Biochemist: The target is an Rrf2 family transcriptional regulator from a Bacteroidota bacterium: MRLSKTSEYALRVLSFMINSDMQVFSAKYLIETLGVPDKYLRKLMTDLSKNGFIRSMQGRDGGYTFAKNANKIYISQVIEAVEGMDRYKGCIMGFGECSDDNPCSLHENYAPIKDQLINFLSTTAISELKSTNVLKF

The starting nanobody is: QVQLVESGGGLVRPGGSLRLSCAASGSDSIMNLMGWYRQAPGKQRELVARIYDEGDPNYADSVKGRFTISRDNAKNAVYLQMNSLKPEDTAVYYCNALLFLDDISEYWGQGTQVTVSS

Structure prediction before any mutation:
């Protein structure tokens, strides 16, 4: 199971911000430091701002900052903000055909695993991404 | 115009305590984030502690368990209780605040000296 590129970049950017002494981060600084493509950065920051997780500042000295403490932002909320959780709530096969090749059997075996994944994402605050070794490059 | 006014710095022996205070004047709005940074001679400024208007603090690892940040939203003020002070805590301590209105406004105090020495 792998996050979309947008969700992956969102969590990597937020992890970097959580582990930094800086409070306001420019788009240029984040792109250069993390290697996040400009297209993904601007989209994810817009989505996060619309959901009240990030505040943005305009102008030459503009940037992004957390609008609320990271211990109150959960991983599932970030994913919902940037792409939605539908990918993680659906059938393991990810197709519209649910009547073929034993879909009930796969669903019954997968549902407990899916529930554990969703529970993990919904109960883990992004402040848990604070790590001295992994997030410092 | 918003101004941050720090107080409470001084000279203290190792193991002693100090309490820093900072009040934001000139604002009708409560600061969304307030905190303390410090800068020792020849070093870069570093975060010590910060606290959101809802009372959720963050601390630098070097001060956890020794320093406690708090705020009084009615006074638009932030406080840093510094216990078990060590010589490496010697620095100029700067008050910092963010205000979220139409944009992000960031304010800095002029700094207060803390010296931990025999």

Where do they meet?

Structural biologist: On the target strands carrying Arg55, Met57, Thr65 and Phe66, and on neighboring loops. Numbering runs sequentially along each chain. The binder's Tyr37, Arg50 and Asn96 hydrogen-bond to target Gln23, its CDR2 lies against target Lys68, Asn69 and Lys72, and its CDR3 covers the strands. All structures and effects here are computed, not measured, from comparisons of predicted interfaces.

Biochemist: Each round edits the best binder so far, the incumbent. What do E54D and D56S do in CDR2?

Structural biologist: The predicted effect is positive, and both are kept. Binder Asp54 takes over the salt bridge to target Lys72 from position 56, where serine now hydrogen-bonds to target Asn69. Dividing the jobs may help, though neither edit is isolated.

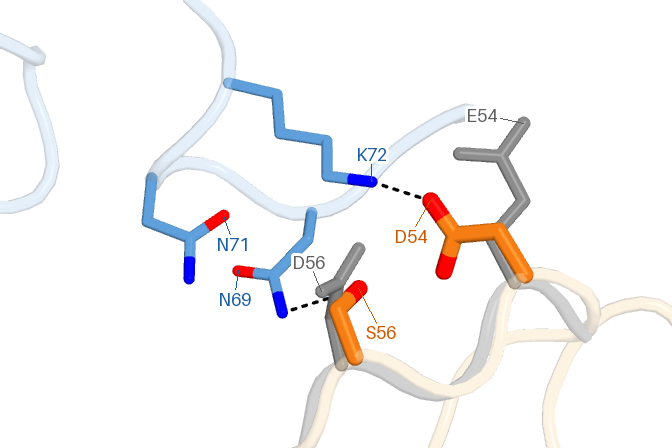
E54D and D56S near target Asn69, Asn71 and Lys72, with old side chains gray, new ones orange and target residues blue. Throughout, dashed lines are the polar contacts of just the one model drawn; the text follows the consensus of the predictions, so the two can differ.

Biochemist: What about S56N with I104L in CDR3?

Structural biologist: That ranks far worse. Binder Ser56 bonded to target Asn69, and Ile104 lay on the target strands around Met57. The variant has no reliable placement, so I cannot say which edit is responsible.

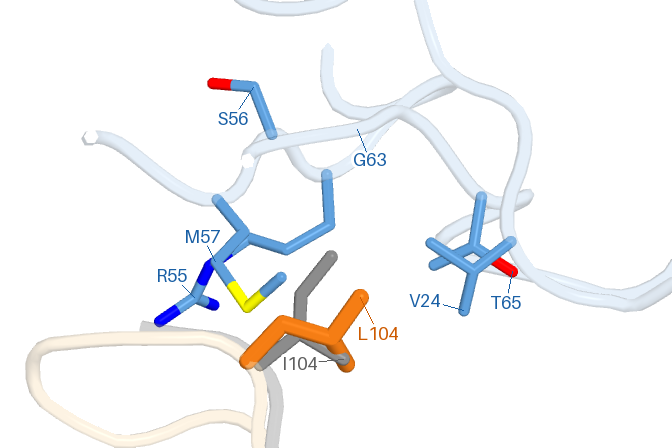
I104L near target Arg55, Met57 and Thr65.

Biochemist: And Y52F with S56D, both in CDR2?

Structural biologist: The pair is predicted to bind worse. Binder Phe52 retains tyrosine's contacts with target Lys68 and Asn69 and adds Ala67, while Asp56 bonds to target Asn69 and pairs with Lys72. The contacts don't explain the loss, though Asp56 might repel the binder's nearby Asp54.

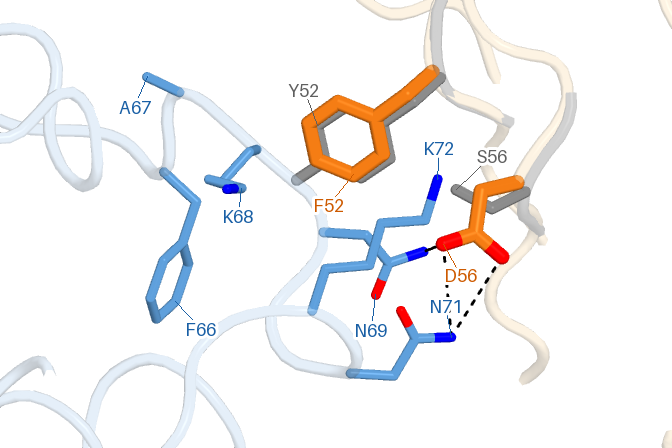
Y52F and S56D beside target Ala67, Lys68, Asn69 and Lys72.

Biochemist: How do L33T, Y52W and L101N fare, one in each CDR?

Structural biologist: They are expected to enhance affinity, and all join the incumbent. Binder Trp52 extends tyrosine's footprint to target Phe66 and Ala67. Position 33 still only grazes target Gln23, and 101 keeps its backbone bond to target Arg55. The broader ring is a plausible cause, but the edits share the credit.

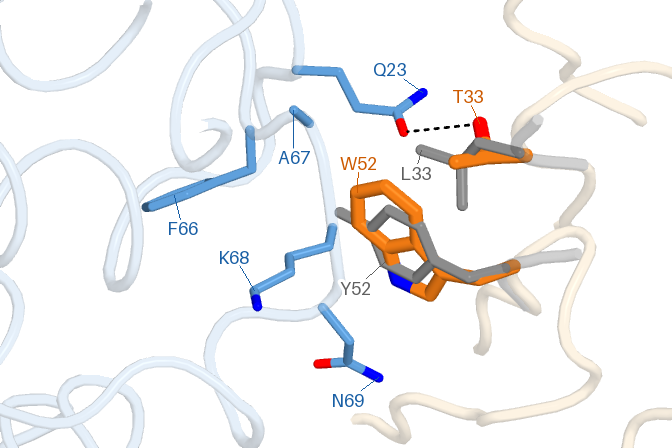
Y52W and L33T with target Gln23 and Phe66 through Asn69.

Biochemist: What does S105G do in CDR3?

Structural biologist: The ranking hardly moves, so serine stays. It had no stable contact, and glycine just brushes target Met57. The binder gains contacts from Leu47 to target Asp21 and Leu98 to Met57, but loses some with target Arg55, perhaps an even trade.

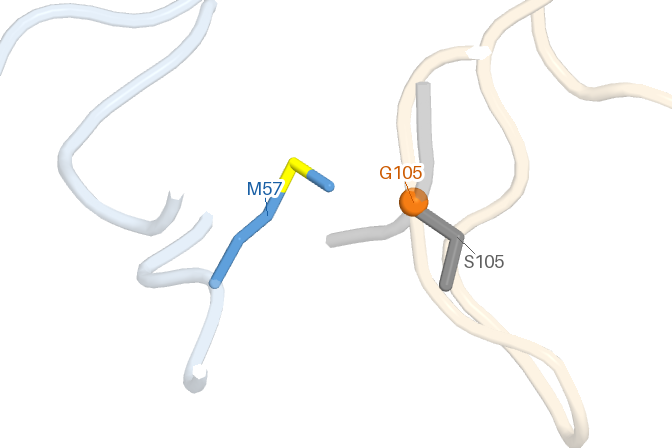
S105G near target Met57.

Biochemist: And S56Q by itself?

Structural biologist: It is computed to be strongly unfavorable. Binder Gln56 gives up serine's hydrogen bond to target Asn69 and rests against Lys72. Its polar end probably reaches too far for that bond.

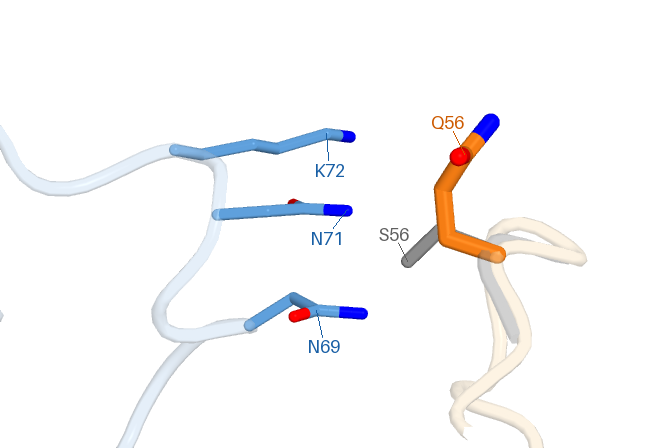
S56Q among target Asn69, Asn71 and Lys72.

Biochemist: What about S56E?

Structural biologist: The predicted effect is negative. Binder Glu56 also swaps the bond to target Asn69 for contact with Lys72, without forming a salt bridge. Its charge may soften the loss compared with glutamine, but the length seems unsuitable.

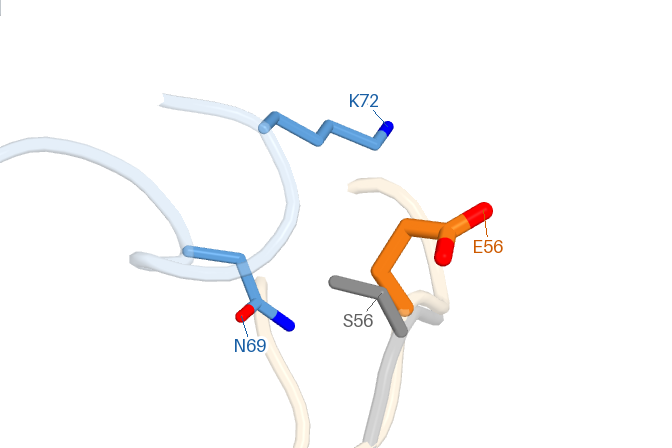
S56E between target Asn69 and Lys72.

Biochemist: What comes of R50K in CDR2 with I104P?

Structural biologist: They rank about level with the incumbent, which stands. Binder Lys50 preserves arginine's hydrogen bond to target Gln23, though not its packing. Pro104 still meets target Arg55 and Met57 but leaves Thr65, suggesting that isoleucine's full footprint is dispensable.

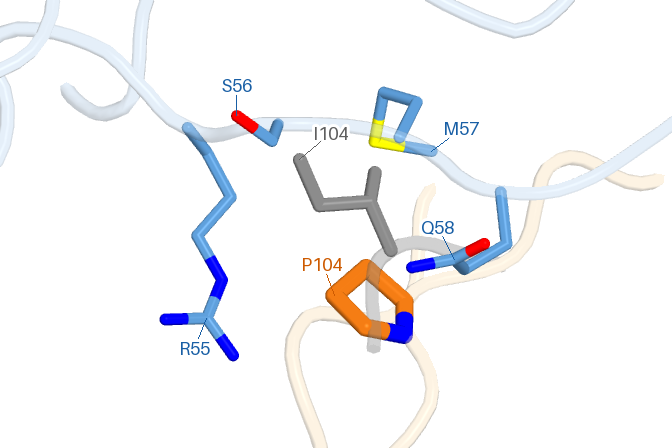
I104P near target Arg55, Met57 and Gln58, with the old binder overlaid on the new pose.

Biochemist: And T33I with W52F?

Structural biologist: The computed effect is neutral, and neither is kept. Binder Phe52 covers the same target stretch as tryptophan, Phe66 through Asn69, while Ile33 lightly touches target Gln23 and Phe66. Alongside isoleucine, at least, a smaller aromatic ring seems sufficient.

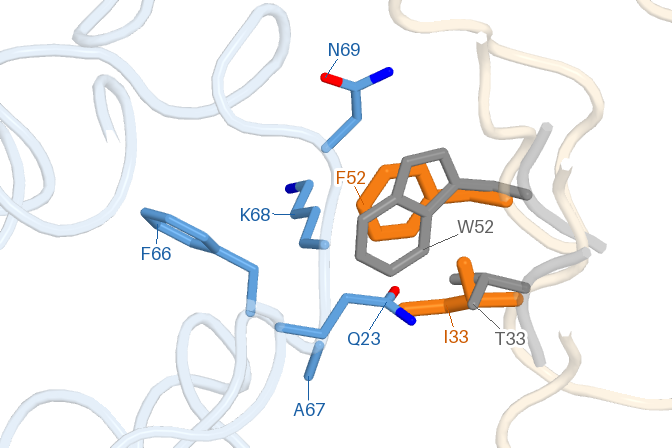
W52F and T33I with target Gln23 and Phe66 through Asn69.

Biochemist: How about R50L with N96L in CDR3?

Structural biologist: That is expected to reduce affinity sharply. Binder Arg50 and Asn96 both hydrogen-bonded to target Gln23, which leucine side chains cannot do. No dependable pose emerges, but leaving that amide short of polar partners is a likely cost.

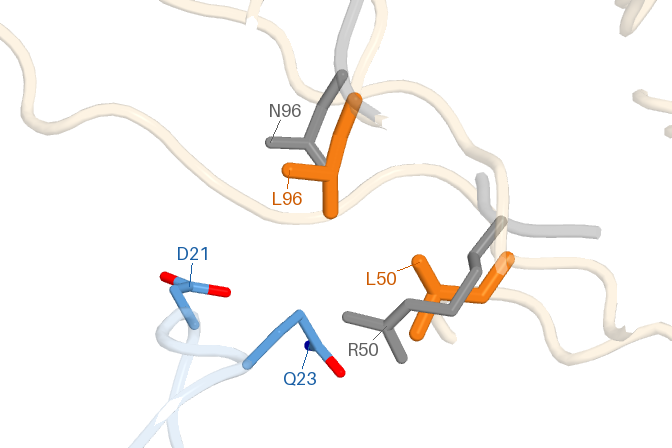
R50L and N96L near target Asp21 and Gln23.

Biochemist: What do S56D and the CDR3 edits N101R and E106Q do together?

Structural biologist: They rank worse. Binder Asp56 keeps the bond to target Asn69 and adds a salt bridge to Lys72. Arg101 retains the backbone bond to target Arg55, and position 106 still skims target Gln23 and Val24. Elsewhere, binder Tyr37 loses its bond to the backbone of target Asp21. No edit is isolated, but again the extra salt bridge brings no net gain.

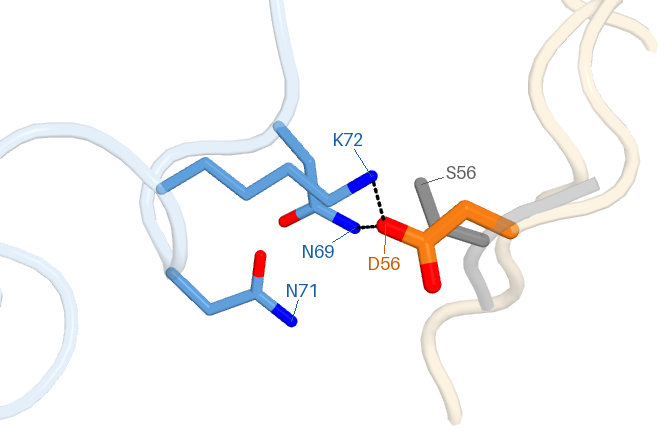
S56D beside target Asn69, Asn71 and Lys72.

Biochemist: And N58T in CDR2 with L98S in CDR3?

Structural biologist: The variant is predicted to bind much worse. Binder Asn58 hydrogen-bonded to target Asn69, and Leu98 pressed against target Gln23. Shorter side chains could forfeit either contact, but the placement is too uncertain to tell.

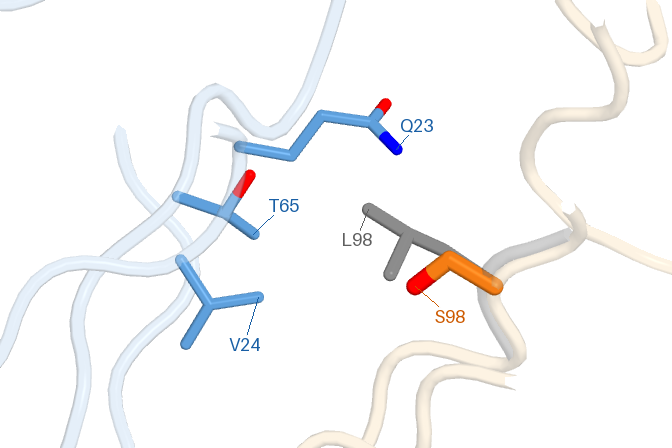
L98S near target Gln23, Val24 and Thr65, with the variant overlaid on the earlier design's pose.

Biochemist: What does P57S do in CDR2?

Structural biologist: It makes no real difference to the ranking, and proline stays. Either binder residue only grazes target Asn69 and Asn71, so the rigid ring seems unnecessary.

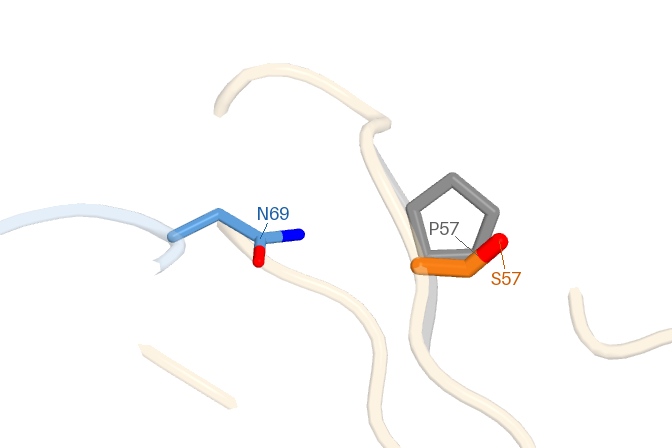
P57S near target Asn69.

Biochemist: And I104H alone?

Structural biologist: It is computed to be favorable and enters the incumbent. Binder Ile104 touched target Arg55, Met57 and Thr65, whereas histidine rests only on Met57, and flat rings often pair well with methionine. Binder Leu47 gains target Asp21 and Leu98 gains Met57, while Asn101 loses its bond to Arg55. S105G produced similar shifts without benefit, so those alone don't explain the gain.

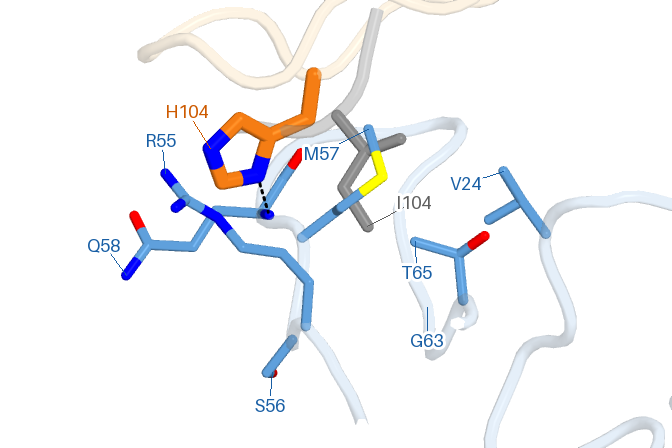
I104H near target Arg55, Met57, Gln58 and Thr65.

Biochemist: What about D28S in CDR1 with S105G?

Structural biologist: Predicted binding is essentially unchanged, so neither is kept. Binder position 28 makes no lasting contact either way, and 105 stays at the fringe of target Met57. Binder His104 adds contact with target Gln58, to no evident advantage.

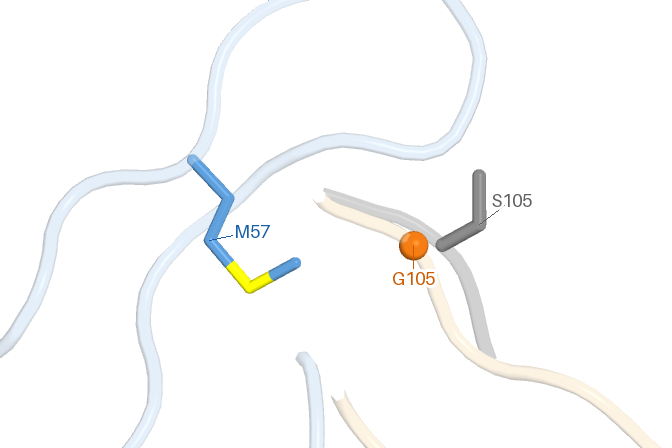
S105G beside target Met57.

Biochemist: How do W52M, D54N and S56V fare in CDR2?

Structural biologist: The predicted effect is strongly negative. The binder gives up the ring against target Phe66 through Asn69, the charge paired with Lys72 and the hydroxyl bonded to Asn69. With no trustworthy pose, those losses cannot be weighed separately.

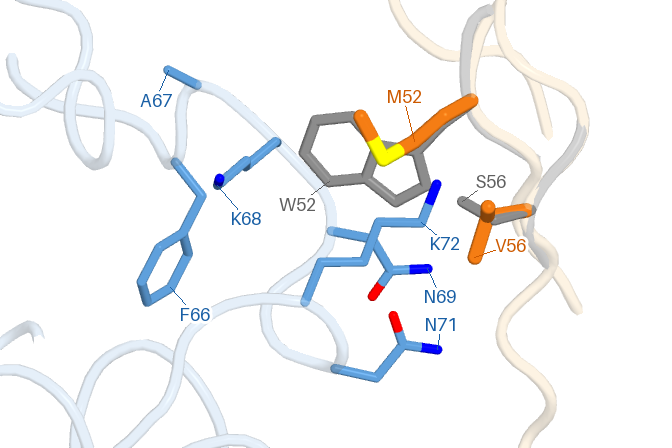
W52M and S56V near target Phe66 through Asn69 and Lys72, with the variant overlaid on the earlier design's pose.

Biochemist: And N58R with D103E in CDR3?

Structural biologist: They are expected to reduce affinity. Binder Arg58 abandons asparagine's bond to target Asn69 and reaches the backbone of target Ile18. Position 103 remains marginal beside target Gln58, so the lost bond is the likelier cause.

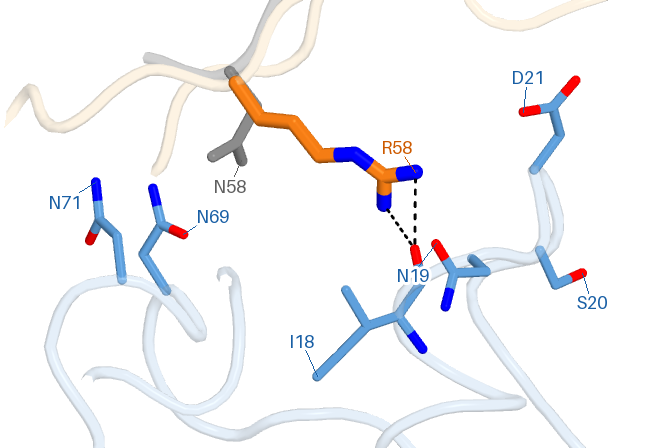
N58R near target Ile18, Asp21 and Asn69.

Biochemist: What about F100R, H104S and S105N in CDR3?

Structural biologist: The combination is computed to be unfavorable. Binder Phe100 lay across target Arg55, Met57, Thr65 and Ala67, whereas arginine loses that packing and brings a positive charge near Arg55. Ser104 lets go of target Met57. Binder Asn105 picks up Met57 and bonds to the backbone of target Gln58, and binder Asn32 gains hydrogen bonds too, but these apparently cannot replace the rings.

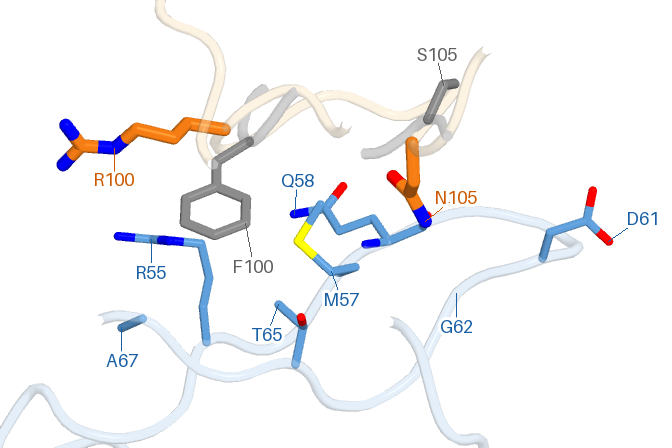
F100R and S105N near target Arg55, Met57, Gln58, Thr65 and Ala67.

Biochemist: Which design comes out best overall?

Structural biologist: The one carrying L33T, Y52W, E54D, D56S, L101N and I104H. It ranks far better than the start, with moderate confidence in its predicted interface: QVQLVESGGGLVRPGGSLRLSCAASGSDSIMNTMGWYRQAPGKQRELVARIWDDGSPNYADSVKGRFTISRDNAKNAVYLQMNSLKPEDTAVYYCNALLFNDDHSEYWGQGTQVTVSS

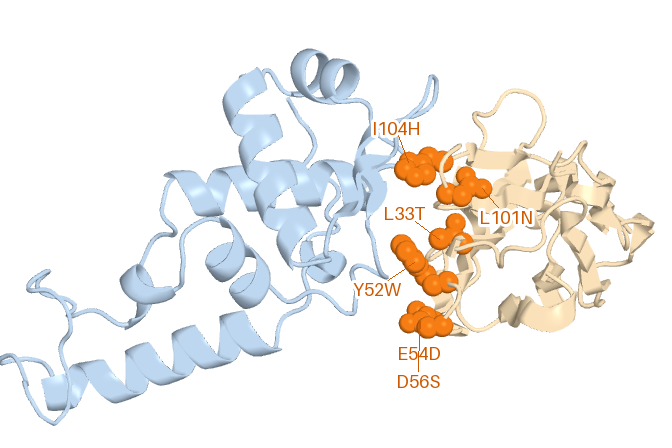
The whole final complex, with the target pale blue, the binder pale orange and side chains that differ from the start as orange spheres.

Biochemist: So what does this target want from a binder?

Structural biologist: The predictions favor polar partners for target Gln23, supplied by binder Thr33, Arg50, Asn96 and Glu106, with framework Tyr37 and Leu47 holding target Asp21. In CDR2 they favor an aromatic ring at 52 against target Phe66 through Asn69, aspartate at 54 for Lys72, and serine at 56 and asparagine at 58 for Asn69. In CDR3, they favor Leu98, Phe100 and His104 packed around target Met57. Binder positions 28, 57 and 105 look tolerant.

The single edits argue most clearly for histidine over isoleucine at 104, and against long side chains at 56. Combined edits suggest, less firmly, avoiding aspartate at 56, leucines at 50 and 96, and arginine at 58 or at 100, where it faces target Arg55.